User: An arginine on a strand of my target, a GAF domain-containing protein from Pandoraea, stands out in a site of mostly uncharged residues. How does this 78-residue minibinder engage it?

Target: MNRRQFAFASAVSACTLVTRNGYADETAVAARRRLYHEDFAEALLSKIRQAASTTAAFQAWDAIVNPLLPFIHATALVCSASDASNATADRSPGDVRRVFSTVPTAYPVGGWKHLSGSDWAQHVLIEQKTLIASGQAPLKHFFPDYALLESLGVRTLVNIPIVVCRRTIGAFALLFDATEIDRAALAEVERLAPLMAGVFALGQGDAT

Starting binder: MSFSDFDFGFADSEDDLRRQLKERARLLRERLPGQPEARRQLAEAERAFGDEDAPLDPAAIKLLLEIYEKYPEEAERN

Backbone model:
């Protein structure tokens, strides 16, 4: 039994005052969960439209998502929009740039970095899969900065790729101080993440 | 060179991370002449990061980041 089952029990307890017999119908619980998700999506879309900057939009993402799946830190990176014909000395295909960070002392917003050829890039950028690295061995495998992650108390790191028209345009990083995370809540966060695609596209710094 | 010019999260290797941490500790220490305890702690961290035969100490990294957060204007001085 885990946090998802506890959260389910808490939601059922709240609904018990309404249903009189304390036993929730599975169909009614499922319907409430869909409405809850739609409310978060509408709130996020509203904040994105009103945000004065991409930073403010990422801050709105952070404020909406953290209560759903409590991470201790979050970052976002964008992929280079350049192809091989447009490569420059400081930006080429496969490069990434961090555009949002809740812990800028360790993970600053910064310039383009080359990450091609790594198992991380293969999993997240090429295969377009959510990465869940939990515990020392997976964290060391994917992240050369493991000692920095350990210094921040990170036990699990999740990357969620942002994909548009089969192209990976960026990824979220969510940093957790626990080895076990709520996988049902992560699924909800994964469904919300694509709503940020326009913000990632603006963060690439190229309207053309 | 400003403290924010370093990007630990995109280090290419543990050796690259170690080099960045060592240089960052040195630079921050030089910018805190009125803070003898912080300077002592940073000197210890710099020495620890310089020991290539020792694993990077997460407590030393945490201390560096905490001192940076305590003196952000000095850390960003140009």
């Amino acid at each position: 039994m885990n946090r998802r089952q506890f959260a389910f029990a808490s939601a059922v307890s709240a609904c018990t005052l309404v249903t009189r017999n304390g036993y929730a119908d599975e169909t009614a619980v499922a319907a409430r969960r869909r409405l809850y998700h739609e409310d978060f999506a509408e709130a996020l879309l509203s904040k994105i439209r009103q945000a004065a900057s991409t930073t403010a939009a990422f801050q709105a993402w952070d404020a909406i998502v953290n209560p759903l799946l409590p991470f201790i830190h979050a970052t976002a990176l964008v992929c280079s929009a350049s192809d091989a014909s447009n490569a420059t000395a400081d930006r080429s295909p496969g490069d990434v740039r961090r555009v949002f960070s809740t812990v800028p002392t360790a993970y600053p917003v910064g310039g383009w970095k080359h990450l091609s050829g790594s198992d991380w890039a293969q999993h997240v950028l090429i295969e377009q899969k959510t990465l869940i690295a939990s515990g020392q061995a997976p964290l060391k495998h994917f992240f050369p900065d493991y000692a920095l992650l350990e210094s921040l108390g990170v036990r699990t790191l999740v990357n969620i790729p942002i994909v548009v028209c089969r192209r990976t345009i960026g990824a979220f990083a969510l940093l957790f101080d626990a080895t076990e995370i709520d996988r049902a809540a992560l699924a909800e966060v994964e469904r919300l993440a694509p709503l940020m695609a326009g913000v990632f596209a603006l963060g690439q710094g190229d309207a053309t | 060179m400003s403290f924010s010019d370093f990007d630990f999260g995109f280090a290419d290797s543990e050796d690259d991370l170690r080099r960045q941490l060592k240089e960052r500790a040195r630079l921050l220490r030089e910018r805190l002449p009125g803070q003898p305890e912080a300077r002592r702690q940073l000197a210890e961290a710099e020495r620890a990061f310089g020991d290539e035969d020792a694993p990077l100490d997460p407590a030393a990294i945490k201390l560096l980041l905490e001192i940076y957060e305590k003196y952000p204007e000095e850390a960003e001085r140009n």

Expert: That arginine, R98, forms a salt bridge with binder D7. In the same binder loop, F8 rests against target A106 and L148, and F10 against L77, V96, R98, K113 and L115. The binder's third helix covers target T105, A106 and the helical stretch from A147 to S151. All structures and outcomes here are computed, and none has been measured.

User: Taking the best design so far as the parent each time, would binder mutation I61T tighten or loosen the grip?

Expert: Loosen it greatly, the prediction says. I61, in helix 3, lies against target A147, L148 and S151, and with threonine the binder has no reliable modelled placement. A smaller, more polar side chain probably covers this largely nonpolar patch poorly.

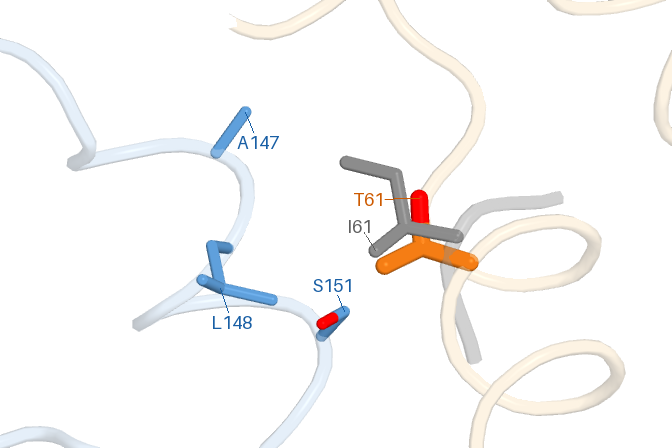
Binder mutation I61T beside target A147, L148 and S151, with the old side chain gray, the new one orange and target residues blue. Each close-up shows one of several predicted models, with close polar atoms joined by dashes; the description keeps to bonds found in a majority of the models.

User: If the S4G variant were made, would it lose grip?

Expert: No, its predicted grip stays about the same. Loop residue S4 only grazes target P108, and glycine makes no lasting contact, so little seems to be at stake. The parent stays.

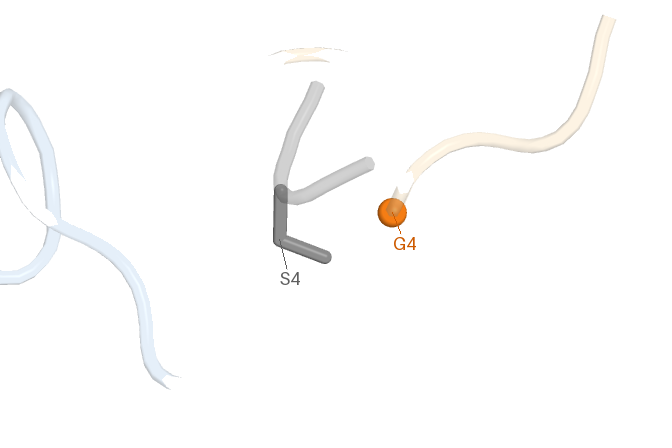
S4G, with the old binder laid onto the new pose and no target residue near enough to draw.

User: I only want variants that improve binding. Does P58H qualify?

Expert: It doesn't; predicted binding falls sharply. P58, in helix 3, sits against target E150 and S151. Histidine keeps those contacts, reaches A147 and hydrogen-bonds to E150, so the contacts don't explain the loss. Proline's compact, rigid ring may suit this part of the helix better.

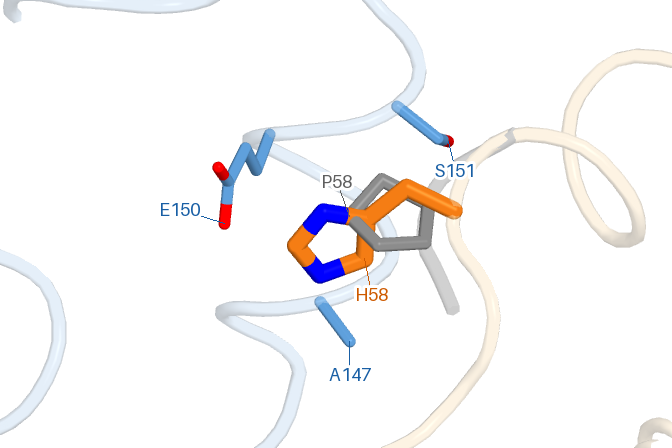
P58H with target A147, E150 and S151.

User: Does binding get worse or better with K62N?

Expert: Worse, by the prediction. Both lysine and asparagine at this helix 3 position only brush target S151. Elsewhere, binder R24 loses its hydrogen bond to the backbone of target T105, which suggests an indirect cost through a shift in the fit.

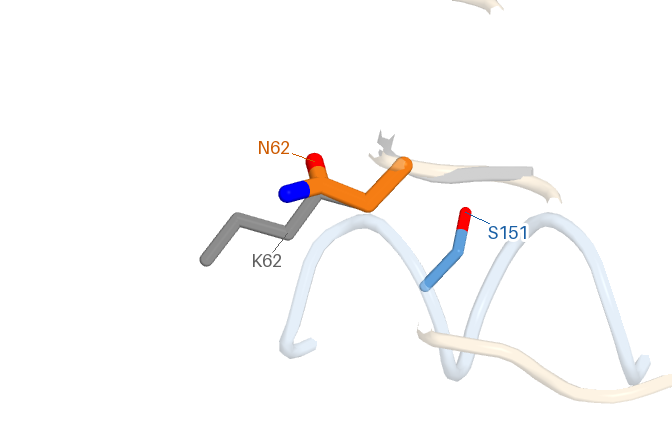
K62N with target S151.

User: Is the E14D variant a poorer binder than the parent?

Expert: Yes, it is predicted to be poorer. This helix 1 residue makes only glancing contact with target P144 before and after, leaving the drop unexplained. Aspartate keeps the charge but generally favors helices less, which might matter.

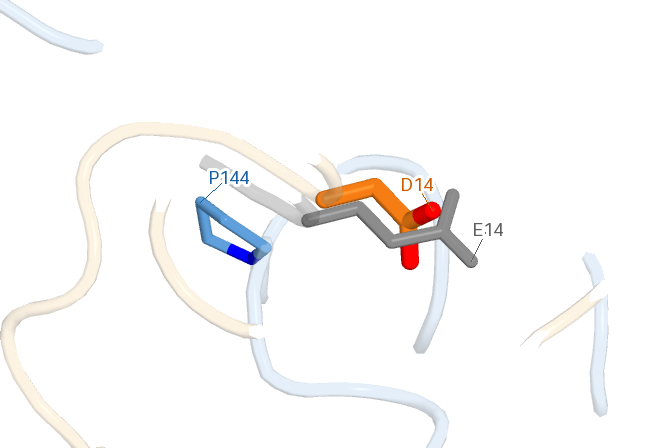
E14D with target P144.

User: In which direction does L65V shift affinity?

Expert: Steeply downward, as modelled. L65 extends from helix 3 onto target T105 and A106, while the valine variant finds no dependable docking position. Valine is also nonpolar, but probably too short to span the gap, and its branching near the backbone is less comfortable in a helix.

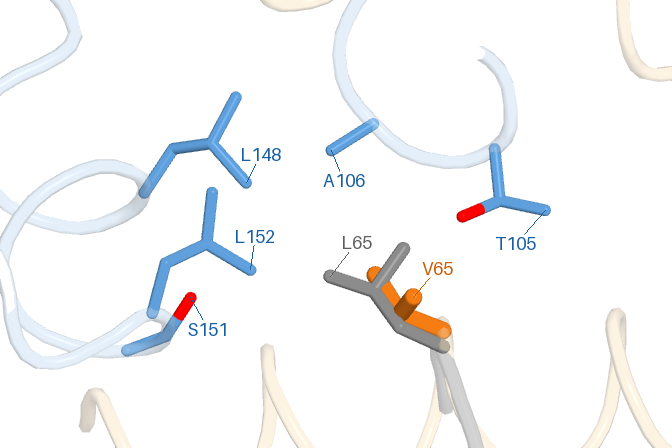
L65V with target T105, A106, L148, S151 and L152.

User: Would P72G tighten or loosen the grip?

Expert: Tighten it, according to the prediction, so this variant becomes the parent. Neither residue at this helix 3 position stays in contact with the target. Removing proline's backbone constraint may let the helix settle differently, though the contacts offer no evidence for that.

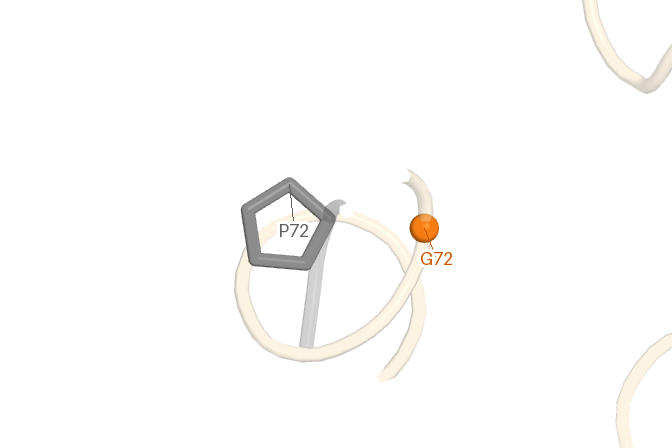
P72G, with no target residue close enough to draw.

User: Would the D7I variant lose grip?

Expert: Yes, its modelled grip loosens. D7 pairs with target R98 and leans on P108; isoleucine gives up both and touches G111 instead. The backbone of binder F8 gains a hydrogen bond to R98, but that apparently cannot replace the charge pairing.

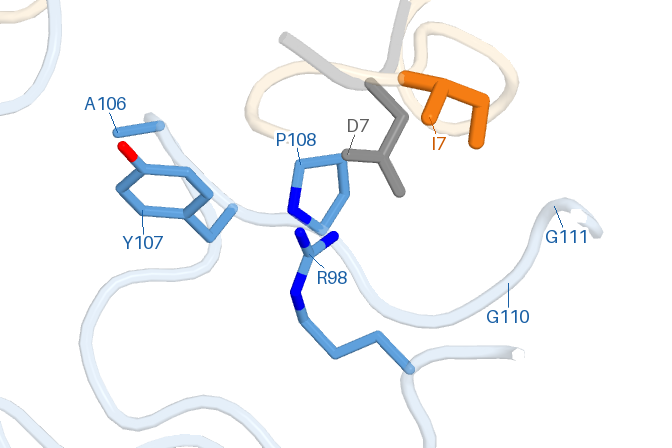
D7I with target R98, A106, Y107, P108, G110 and G111.

User: Does D12K qualify as an improvement?

Expert: It qualifies; predicted binding goes up, and the mutation joins P72G in the parent. Aspartate and lysine alike only skim target P144. However, binder F8, in the same loop, gains a backbone-to-backbone hydrogen bond with target A106. The charge reversal may help by changing how the loop lies.

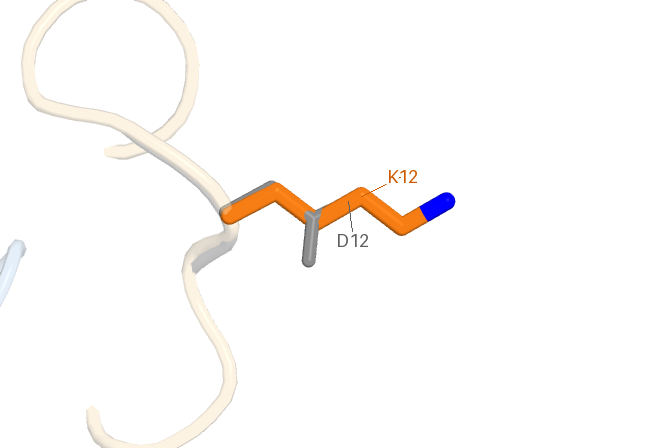
D12K, with no target residue within drawing range.

User: On this parent, does binding get worse or better with I61T?

Expert: Worse in the prediction, though this time the binder keeps a defined placement. Threonine holds on to target L148 and S151 but loses A147. Binder P58 also comes away from E150 and S151, and a new contact between binder L65 and target L152 evidently doesn't compensate. In both backgrounds, isoleucine's larger nonpolar surface appears to seat helix 3 better.

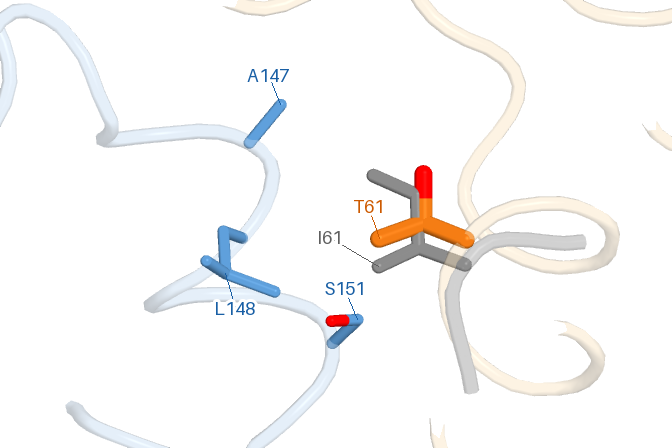
I61T with target A147, L148 and S151.

User: Is the D7Q variant a poorer binder than the parent?

Expert: Yes, a poorer one is expected. Glutamine trades the salt bridge and the P108 contact for hydrogen bonds to target R98 and the G110 backbone, plus contact with K113. Binder F10 picks up target L77, but F8 loses its backbone bond to A106. With both isoleucine and glutamine falling short, the negative charge facing R98 probably matters.

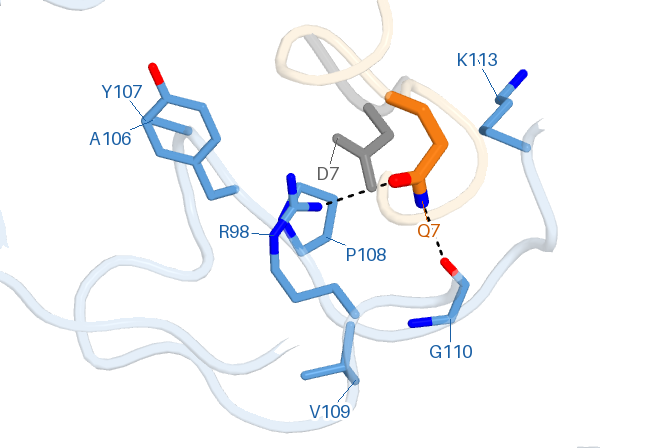
D7Q with target R98, A106, Y107, P108, V109, G110 and K113.

User: Which way does L65K shift affinity?

Expert: Far downward, as computed. Leucine's contacts with target T105 and A106 give way to a complex with no trustworthy arrangement. Lysine has the length that valine lacks, but would likely bring a charge into a mostly nonpolar spot.

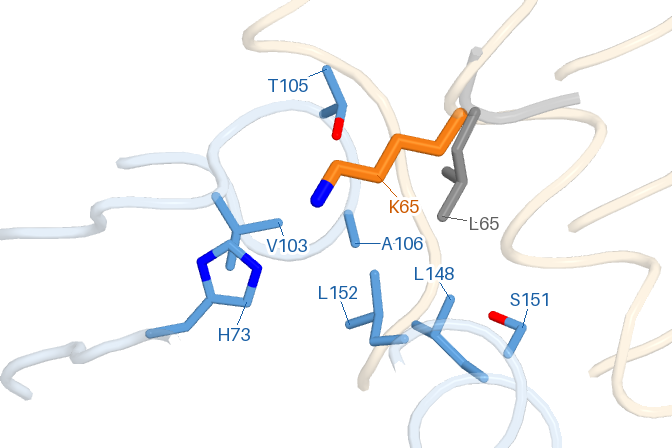
The L65K variant laid onto the earlier design's pose, with target H73, V103, T105, A106, L148, S151 and L152.

User: Would Q20M tighten or loosen the grip?

Expert: The modelled grip tightens, and Q20M is carried forward with P72G/D12K. Neither glutamine nor methionine at this helix 1 position has a persistent target contact, so the interface gives no direct explanation. Methionine might improve packing within the binder.

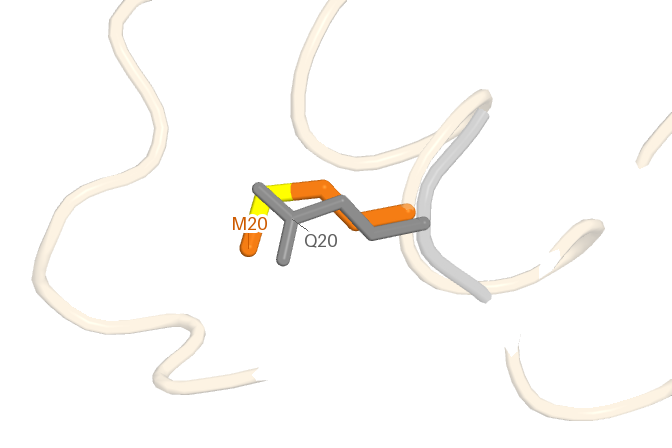
Q20M, with no target residue near enough to show.

User: If the L65Y variant were made, would it lose grip?

Expert: Yes, its predicted grip loosens. In the current parent, L65 meets target T105, A106 and L152. Tyrosine keeps the latter two and adds L148, but leaves T105, as does binder E69. Its bulk or its polar hydroxyl may be hard to accommodate here.

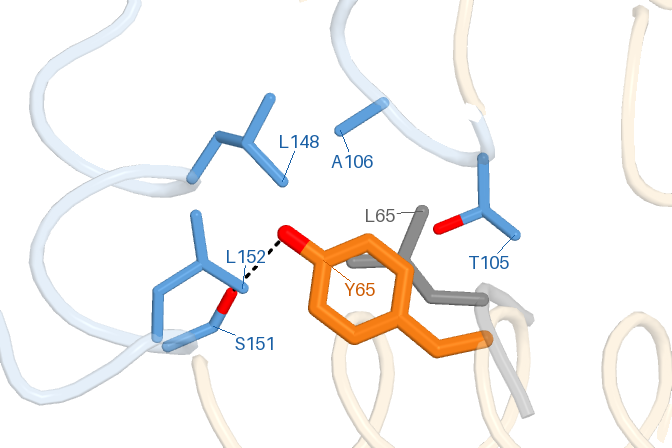
L65Y with target T105, A106, L148, S151 and L152.

User: Does L65F qualify as an improvement?

Expert: It doesn't; predicted binding is roughly flat, so leucine stays. Phenylalanine retains target T105 and A106 and exchanges L152 for L148. Binder E69 loses T105 here too, so that loss alone is unlikely to explain tyrosine's result. A ring seems to fit, which points to tyrosine's hydroxyl as the liability.

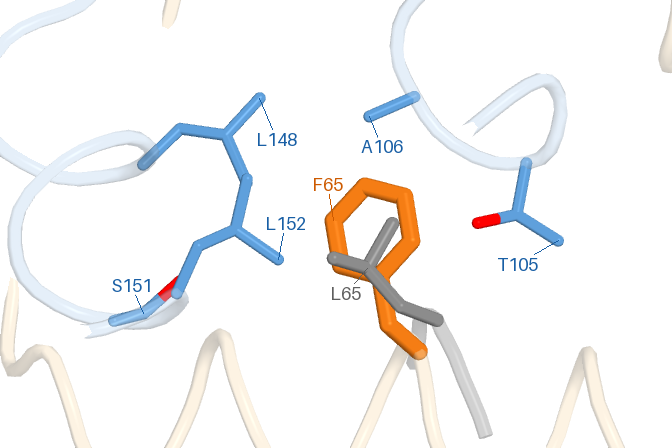
L65F with target T105, A106, L148, S151 and L152.

User: Which design comes out best overall?

Expert: The one carrying D12K/Q20M/P72G, which is predicted to bind far better than the start and has a confidently modelled interface.

Final binder: MSFSDFDFGFAKSEDDLRRMLKERARLLRERLPGQPEARRQLAEAERAFGDEDAPLDPAAIKLLLEIYEKYGEEAERN

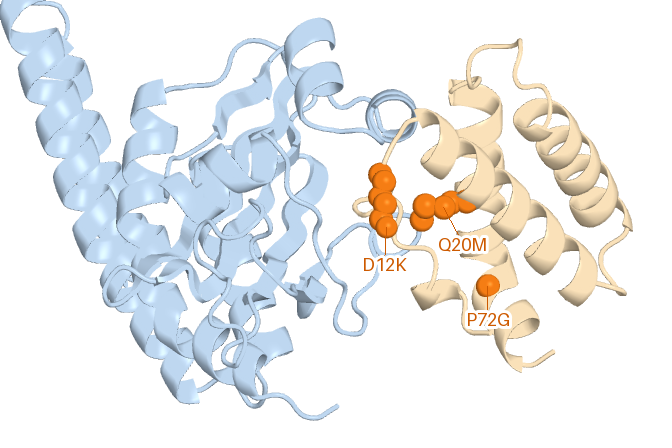
The whole final complex, with the target pale blue, the binder pale orange and side chains that differ from the start as orange spheres.

User: So what does this target want from a binder?

Expert: The predictions favor aspartate at binder position 7 to pair with target R98, isoleucine at 61 against A147, L148 and S151, and a sizeable, wholly nonpolar side chain at 65, leucine or phenylalanine, over T105 and A106. Proline is preferred to histidine at 58, beside target E150 and S151.

Binder F8 and F10 supply aromatic packing, the first on target A106 and L148, the second on V96, K113 and L115. Binder R24 bonds to the T105 backbone, Y68 and E69 rest on that same residue, L17 meets target D145 and L56 meets A147. None of these is mutated, so their preferences remain untested.

The predictions disfavor removing the charge at binder position 7, threonine at 61, and a short, charged or hydroxyl-bearing residue at 65. They also go against E14D and K62N at the fringe, and extra contacts alone guarantee nothing. The modelled gains come from keeping the main contact residues and placing K12, M20 and G72 where they have little or no contact with the target.